# Mutating a minibinder against a SET domain-containing protein

The target is a SET domain-containing protein from Clupeocephala.

Target sequence: MADGGCCSKESSRRKLRIIPQHDAEKYIQLQADKPGLREAFVNSHKGRGVFASKPFSKGDFIVEYRGKLLSQDSLSVIETYSETQAAYLFDFQWNGKMWCLDASLEDHSLGRLVNDEHKNPNCKMRTVQVDGIPHLCLFANRDIVPGEELAYDYGDSDWPWRKQV

Starting binder sequence: MSEEDALFWVDENGRLVVREGASVDELVAELRRRFPGPSKLPLYWLYRLRRAMREAGFSEEEIEEAGERLLEQFQEYAERRLQ

Modelled complex:
């Protein structure tokens, strides 16, 4: 399929066959963030956030939520985590089991810094399997212009013993 | 159950505490009553609960039972987060 770049209006032909899932698998294997993102301070309430520095189209791979994958057999470590550490945990179901992706250690990756948005998120979290291992990746839920803050719906409910992030 | 008979609370240091002498059935019922909706962090919450139950003298079998019953409640929610 042919599609033009953002610079062509008459014959919209773009680099075809960039399949978002394959793009994510590439960067997962590289252990690196895809270009087009920048970290910046948002405000004292949110702290840091992640912003698009280039356009993204609906469905594009954006960034991996990179961290240490914990299975049910290794989860006891989180019992002692502070609320600050817990803000970087992501629990999910994969192949009938519960897993926790622990991004509490600063590794300069950007996925762990993407903020919550319940009302109108521009990203959606999805599982991408590489070599039998589940990874969590954000994909554009709509077109994103440069300068927009990236956000996805964390899916929280209010629990009385945890602070909101 | 009344507020004076709380089965669990969060102390001044942010730790979850379970009242000694609670049964697994009472604890699970109260947690379901207080938190009928899904949680982003069911495993963090669950493992803090396991620690609190252990400190309150529950057996490992009781802790595993409570965990299993409560985790079933959150599985549907965890699936929805990703699609």
């Amino acid at each position: 399929m042919a599609d033009g770049g953002c610079c062509s209006k008459e014959s919209s032909r773009r680099k075809l066959r960039i399949i978002p899932q394959h793009d994510a698998e590439k960067y997962i294997q590289l252990q690196a963030d895809k270009p087009g993102l920048r970290e910046a301070f948002v405000n004292s309430h949110k702290g840091r956030g992640v912003f698009a520095s280039k356009p993204f189209s609906k469905g594009d791979f954006i960034v991996e939520y990179r961290g240490k994958l914990l299975s049910q057999d290794s989860l006891s470590v989180i019992e002692t985590y502070s609320e600050t550490q817990a803000a970087y945990l992501f629990d999910f179901q994969w192949n009938g089991k519960m897993w926790c992706l622990d991004a509490s250690l600063e590794d300069h990756s950007l996925g762990r810094l993407v903020n919550d948005e319940h009302k109108n998120p521009n990203c959606k979290m999805r599982t991408v399997q590489v070599d039998g291992i589940p990874h969590l990746c954000l994909f554009a839920n709509r077109d994103i212009v440069p300068g927009e803050e990236l956000a996805y719906d964390y899916g929280d409910s209010d629990w009385p013993w945890r602070k909101q992030v | 159950m009344s507020e004076e008979d709380a089965l669990f609370w969060v102390d001044e240091n942010g730790r979850l505490v379970v009242r000694e002498g609670a049964s697994v059935d009472e604890l699970v019922a109260e947690l379901r009553r207080r938190f009928p909706g899904p949680s982003k962090l069911p495993l963090y919450w669950l493992y803090r609960l396991r620690r609190a139950m252990r400190e309150a003298g529950f057996s490992e079998e009781e802790i595993e039972e409570a965990g299993e019953r409560l985790l079933e409640q959150f599985q549907e929610y965890a699936e929805r987060r990703l699609q």

Every structure here, and every gain, loss or tie in binding, is computed rather than measured.

1. The first candidate carries R48K in the binder's helix 2, where R48 only brushes target E79, E83 and W161. The predicted verdict is reduced binding. No reliable pose emerges, and such faint contacts do not explain the cost of a mutation that preserves charge.

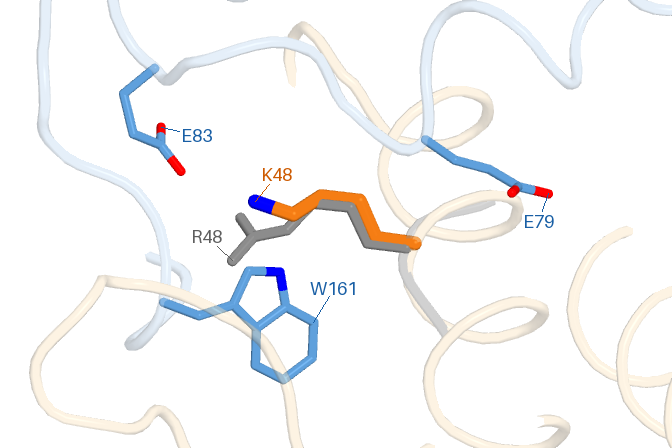
R48K near target E79, E83 and W161, with the old side chain gray, the new one orange and target residues blue. Dashes in these pictures mark polar contacts in a single prediction; a bond that most other predictions lack is treated as absent in the text.

2. L82E changes a helix 3 leucine that rests against target F90, F92, M125 and L136. In a word, the prediction is worse. The binder cannot be placed with confidence, probably because this hydrophobic patch is a poor environment for a carboxylate.

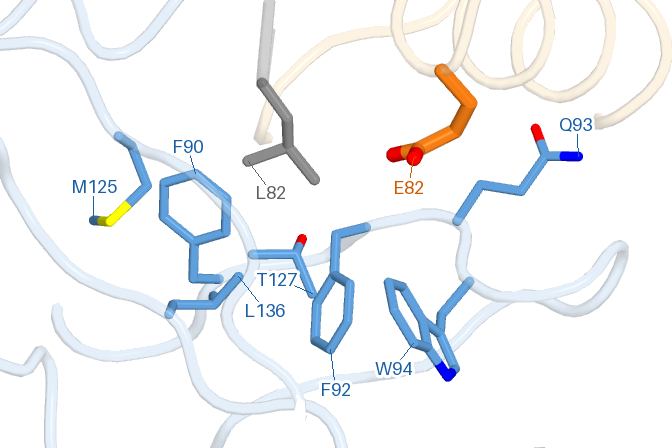
L82E among target F90, F92, M125 and L136.

3. Y77R replaces a helix 3 tyrosine that lies against target G155 and hydrogen-bonds to its backbone. Compared with the running best, still the starting design, its computed binding is worse. Its contacts are uncertain, but flexible arginine may fit this target loop less well than a flat ring.

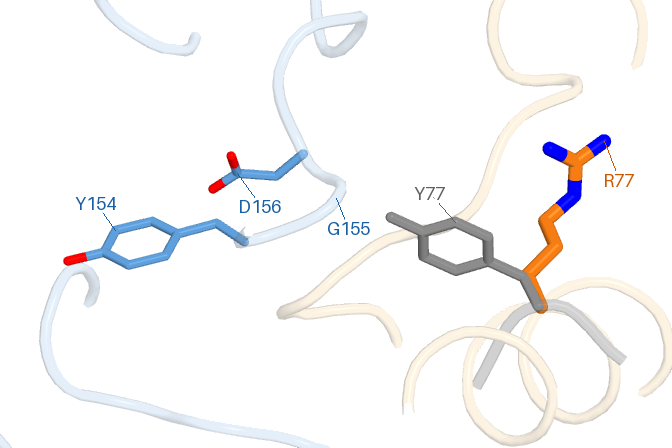
Y77R beside target Y154, G155 and D156.

4. R48F puts an aromatic ring where the binder's arginine grazes target E79, E83 and W161. If it is applied, binding is expected to fall sharply. There is no dependable pose, though the nearby glutamates plausibly favor a positive side chain over a bulky nonpolar one.

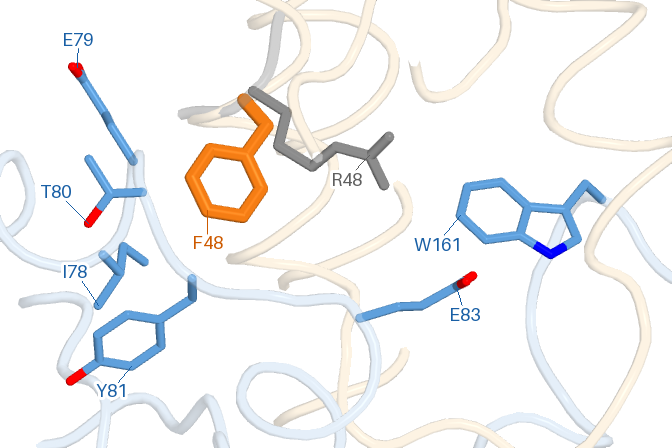
R48F near target E79, E83 and W161.

5. Q75L alters a helix 3 glutamine that touches target M98. With it, the modelled binder holds the target about as firmly. Leucine keeps that contact, while binder E79 loses its hydrogen bond to target Q93. Extra hydrophobicity seems to bring no net benefit, and the mutation is set aside.

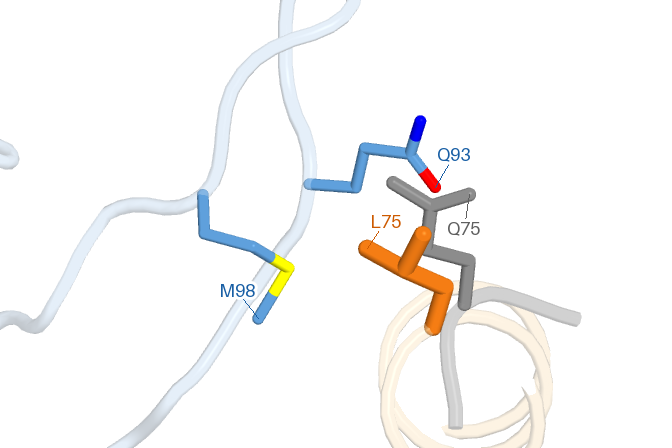
Q75L beside target Q93 and M98.

6. L41N changes the loop residue just before helix 2, a leucine lying against target A86 and L89. The candidate is predicted to enhance affinity and becomes the running best. Asparagine still touches L89 and hydrogen-bonds to the A86 backbone, so the gain may come from satisfying a polar main-chain group. It comes despite binder F35 losing contact with target P160, and binder S39 losing its packing and hydrogen bond with target W159.

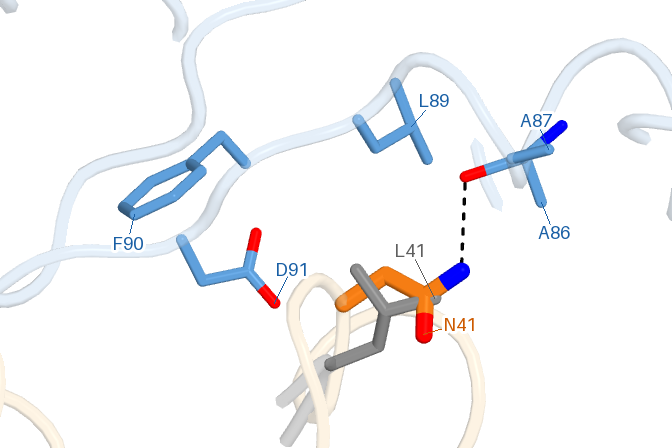
L41N near target A86, A87 and L89.

7. This candidate combines F35I, L43R, Y47F and R81M. The binder's loop residue F35 has no steady contact. In helix 2, L43 meets target L75, D91 and M98, and Y47 meets target L75, S76 and E79. In helix 3, R81 touches target F90 and hydrogen-bonds to the backbones of target D91 and Y154. The computed verdict is greatly reduced binding, with no reliable pose. Burying a charge at 43 or losing the bonds of R81 could be responsible, but no mutation is isolated.

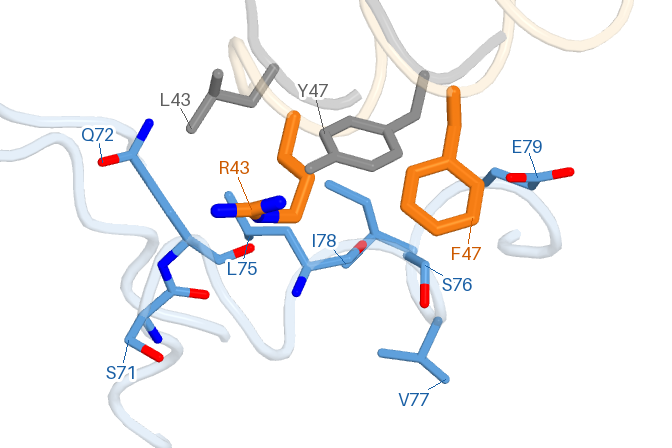
Y47F and L43R near target L75, S76, I78 and E79.

8. L43P replaces the same leucine, which sits against target L75 and M98 and hydrogen-bonds through its own backbone to target D91. In brief, the prediction is far worse. No convincing complex forms. Proline lacks an amide hydrogen and has less reach, so it probably sacrifices both bond and packing.

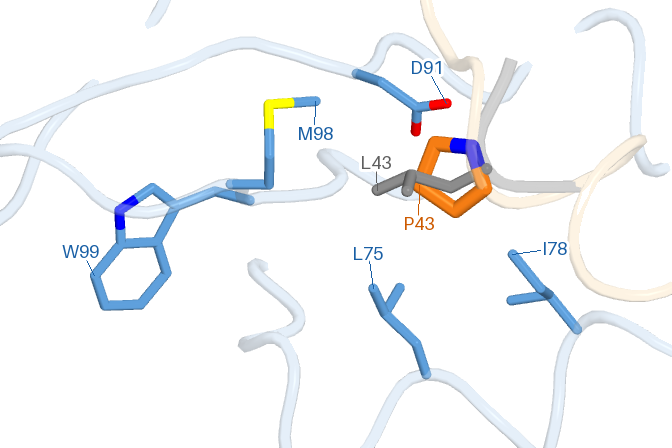
L43P among target L75, D91 and M98.

9. L7A, L31M, R48K and Q75R come together. Binder L7, in a loop, and L31, in helix 1, make no steady contact, while R48 now forms a salt bridge with target E83 and Q75 touches target M98. Set against the running best, the candidate is predicted to bind better, and all four mutations are kept. K48 lies against target E79 and hydrogen-bonds to its backbone, R75 skims target Q93 and M98, and A7 and M31 stay off the interface. Binder Y47 also reaches target I78, and binder Y77 bonds to the backbone of target Y154. No single mutation earns the credit, and since R48K alone was unfavorable, its effect may depend on the surrounding sequence.

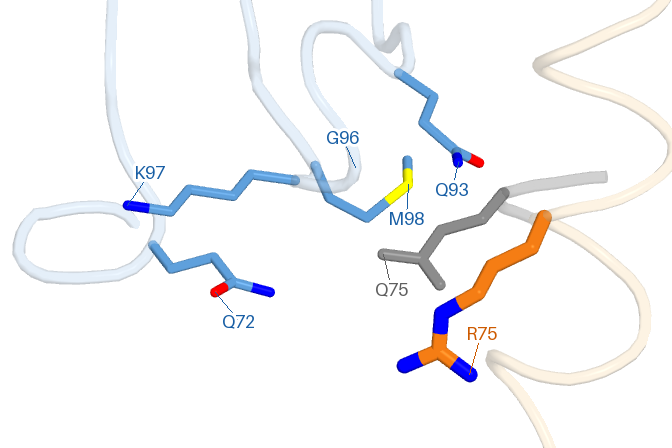
Q75R near target Q93 and M98.

10. S39A removes the hydroxyl from a binder loop serine that grazes target Y154 and G155. With this change, binding is expected to stay about level. A39 meets target D156 and binder A78 gains target M98, but binder Y44 loses its packing against target E83. These shifts may cancel, and the running best stands.

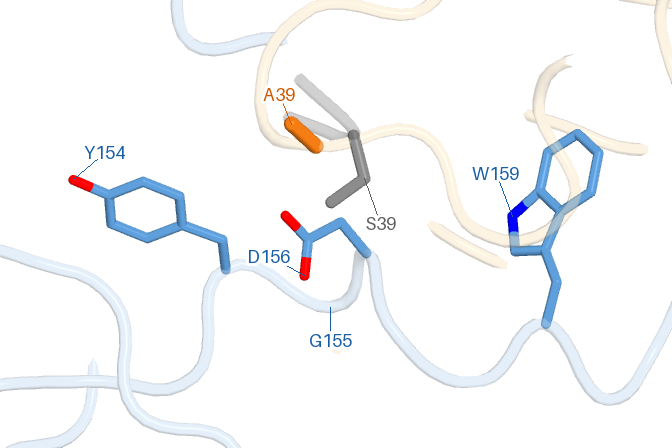
S39A beside target Y154, G155 and D156.

11. R32K shortens a helix 1 residue in glancing contact with target W161 and Q164. The modelled binder grips about as firmly as before, and the mutation is not kept. K32 still brushes W161, and this peripheral position seems to accept either positive side chain. Hydrogen bonds from binder K40 to target Y65, and from binder Y77 to the target backbone, disappear at little apparent cost.

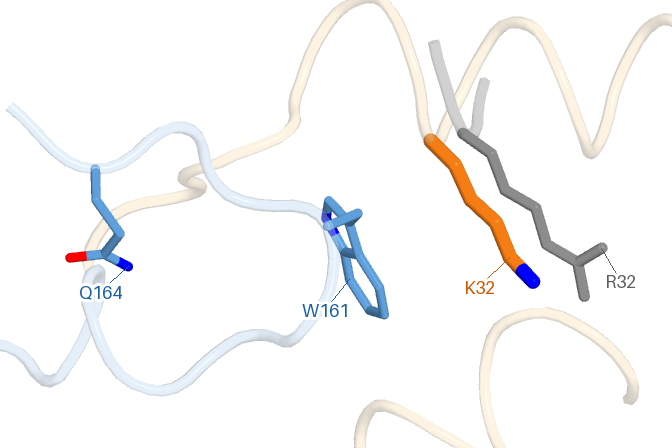
R32K near target W161 and Q164.

12. The next candidate carries P42V, Y44H and R51E in helix 2, and L70M in helix 3. P42, R51 and L70 touch target D91, E79 and W161, respectively. Y44 rests on target Y81, E83 and A86, hydrogen-bonding to the backbones of the first two. The prediction classes this set as strongly affinity-lowering, and the pose is unresolved. E51 may repel target E79, and histidine may be too short to keep the tyrosine's bonds, but the effects cannot be separated.

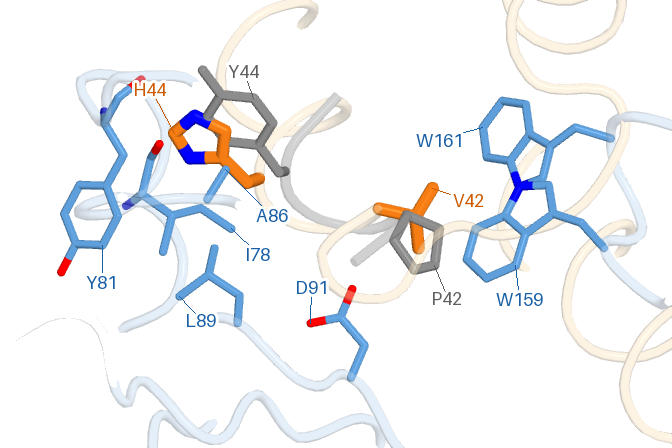
Y44H and P42V near target Y81, A86, L89 and D91.

13. R33G, F35Y, K40D and F74W are tried together. Binder R33, in helix 1, skims target Q164, F35 has no steady partner, and F74, in helix 3, touches target D91, M98 and W159. The loop residue K40 lies along target L89, F90 and Y154, with hydrogen bonds to target Y65 and the backbones of A87 and D91. The predicted verdict is much weaker binding, without a trustworthy pose. Swapping the long, positive lysine for a short acid is a likely cause, although the other mutations may contribute.

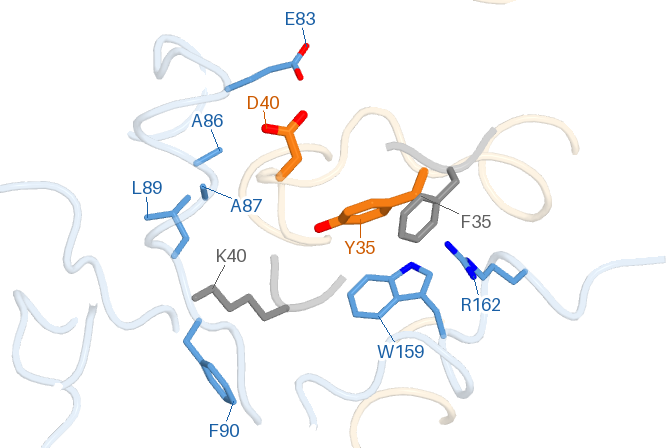
K40D and F35Y near target A87, L89, F90 and W159.

14. R15E reverses a charge in the binder's strand 2, at a position with no steady target contact. In a word, the prediction is better, and the mutation joins the running best. E15 also stays clear of the target. Binder L71 and A78 gain contact with target M98, while binder Y77 loses its hold on target Y154 and G155. The contacts do not readily explain the gain, which may be indirect.

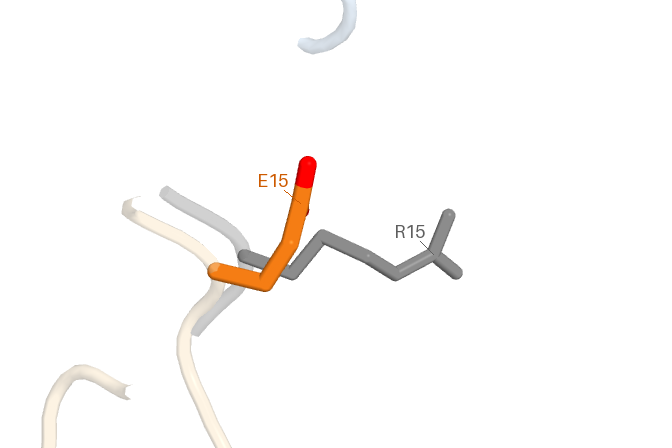
R15E, with no target residue close enough to draw.

15. L43H places an imidazole where the binder's leucine meets target L75, D91 and M98. Weighed against the running best, its computed binding is far worse, and no clear pose results. Histidine can still donate a backbone hydrogen bond, so leucine's shape and hydrophobicity probably matter in themselves, consistent with the proline and arginine candidates.

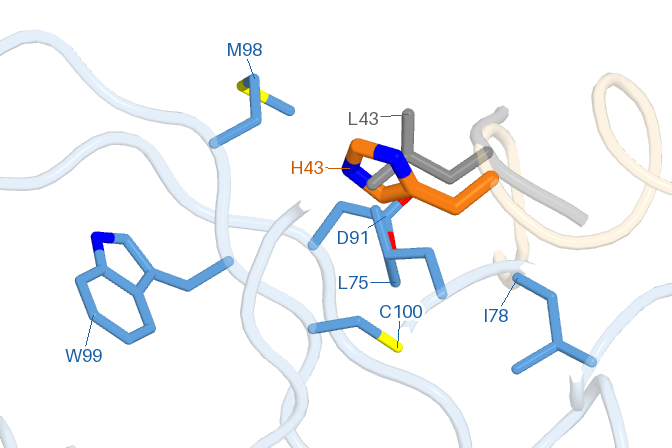
L43H among target L75, I78, D91 and M98.

16. S39A is tried again, now in a binder that carries E15 and whose S39 has no steady contact. If it is applied here, binding is predicted to rise, so it is kept. A39 only brushes target D91 and Y154 through D156. However, binder R34 and P38 gain backbone-to-backbone hydrogen bonds with target D158 and D156, respectively, and binder F35 meets target S157. Alanine may let the two loops settle together, a benefit that, given the earlier tie, seems to depend on context.

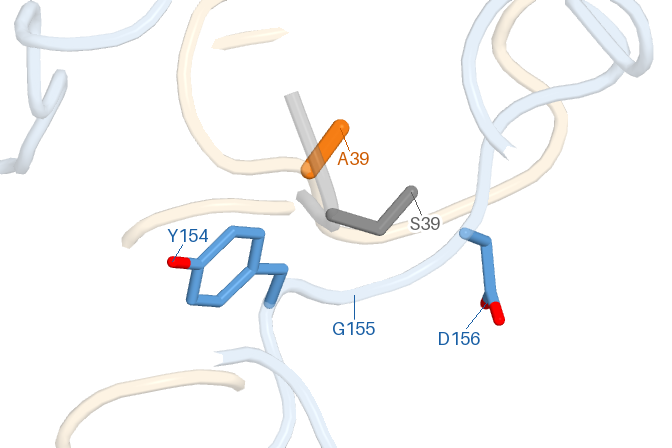
S39A near target Y154, G155 and D156.

Candidate 16 is the overall best and is predicted to bind far better than the starting design. It carries L7A, R15E, L31M, S39A, L41N, R48K and Q75R.

Final binder sequence: MSEEDAAFWVDENGELVVREGASVDELVAEMRRRFPGPAKNPLYWLYKLRRAMREAGFSEEEIEEAGERLLEQFREYAERRLQ

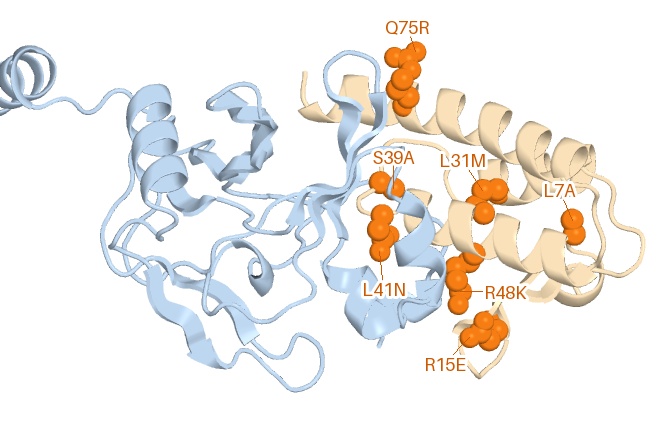
The final complex, with the target pale blue, the binder pale orange and side chains that differ from the start as orange spheres.

The predictions favor a binder that pairs hydrophobic anchors with hydrogen bonds to the target's backbone. Leucine suits binder position 43, against target L75 and M98, and position 82, against target F92 and M125. The binder's loop benefits from asparagine at 41 and, in the final background, alanine at 39. Binder K40, Y44 and R81 supply both packing and bonds to the target backbone, and Y47 adds aromatic packing, though these four were mutated only in groups. Positive side chains at binder positions 48, 51 and 54 complement target E79.

The predictions disfavor proline or histidine at 43, an acid at 82, phenylalanine at 48 and arginine in place of Y77. Less certainly, they also argue against acids at 40 and 51.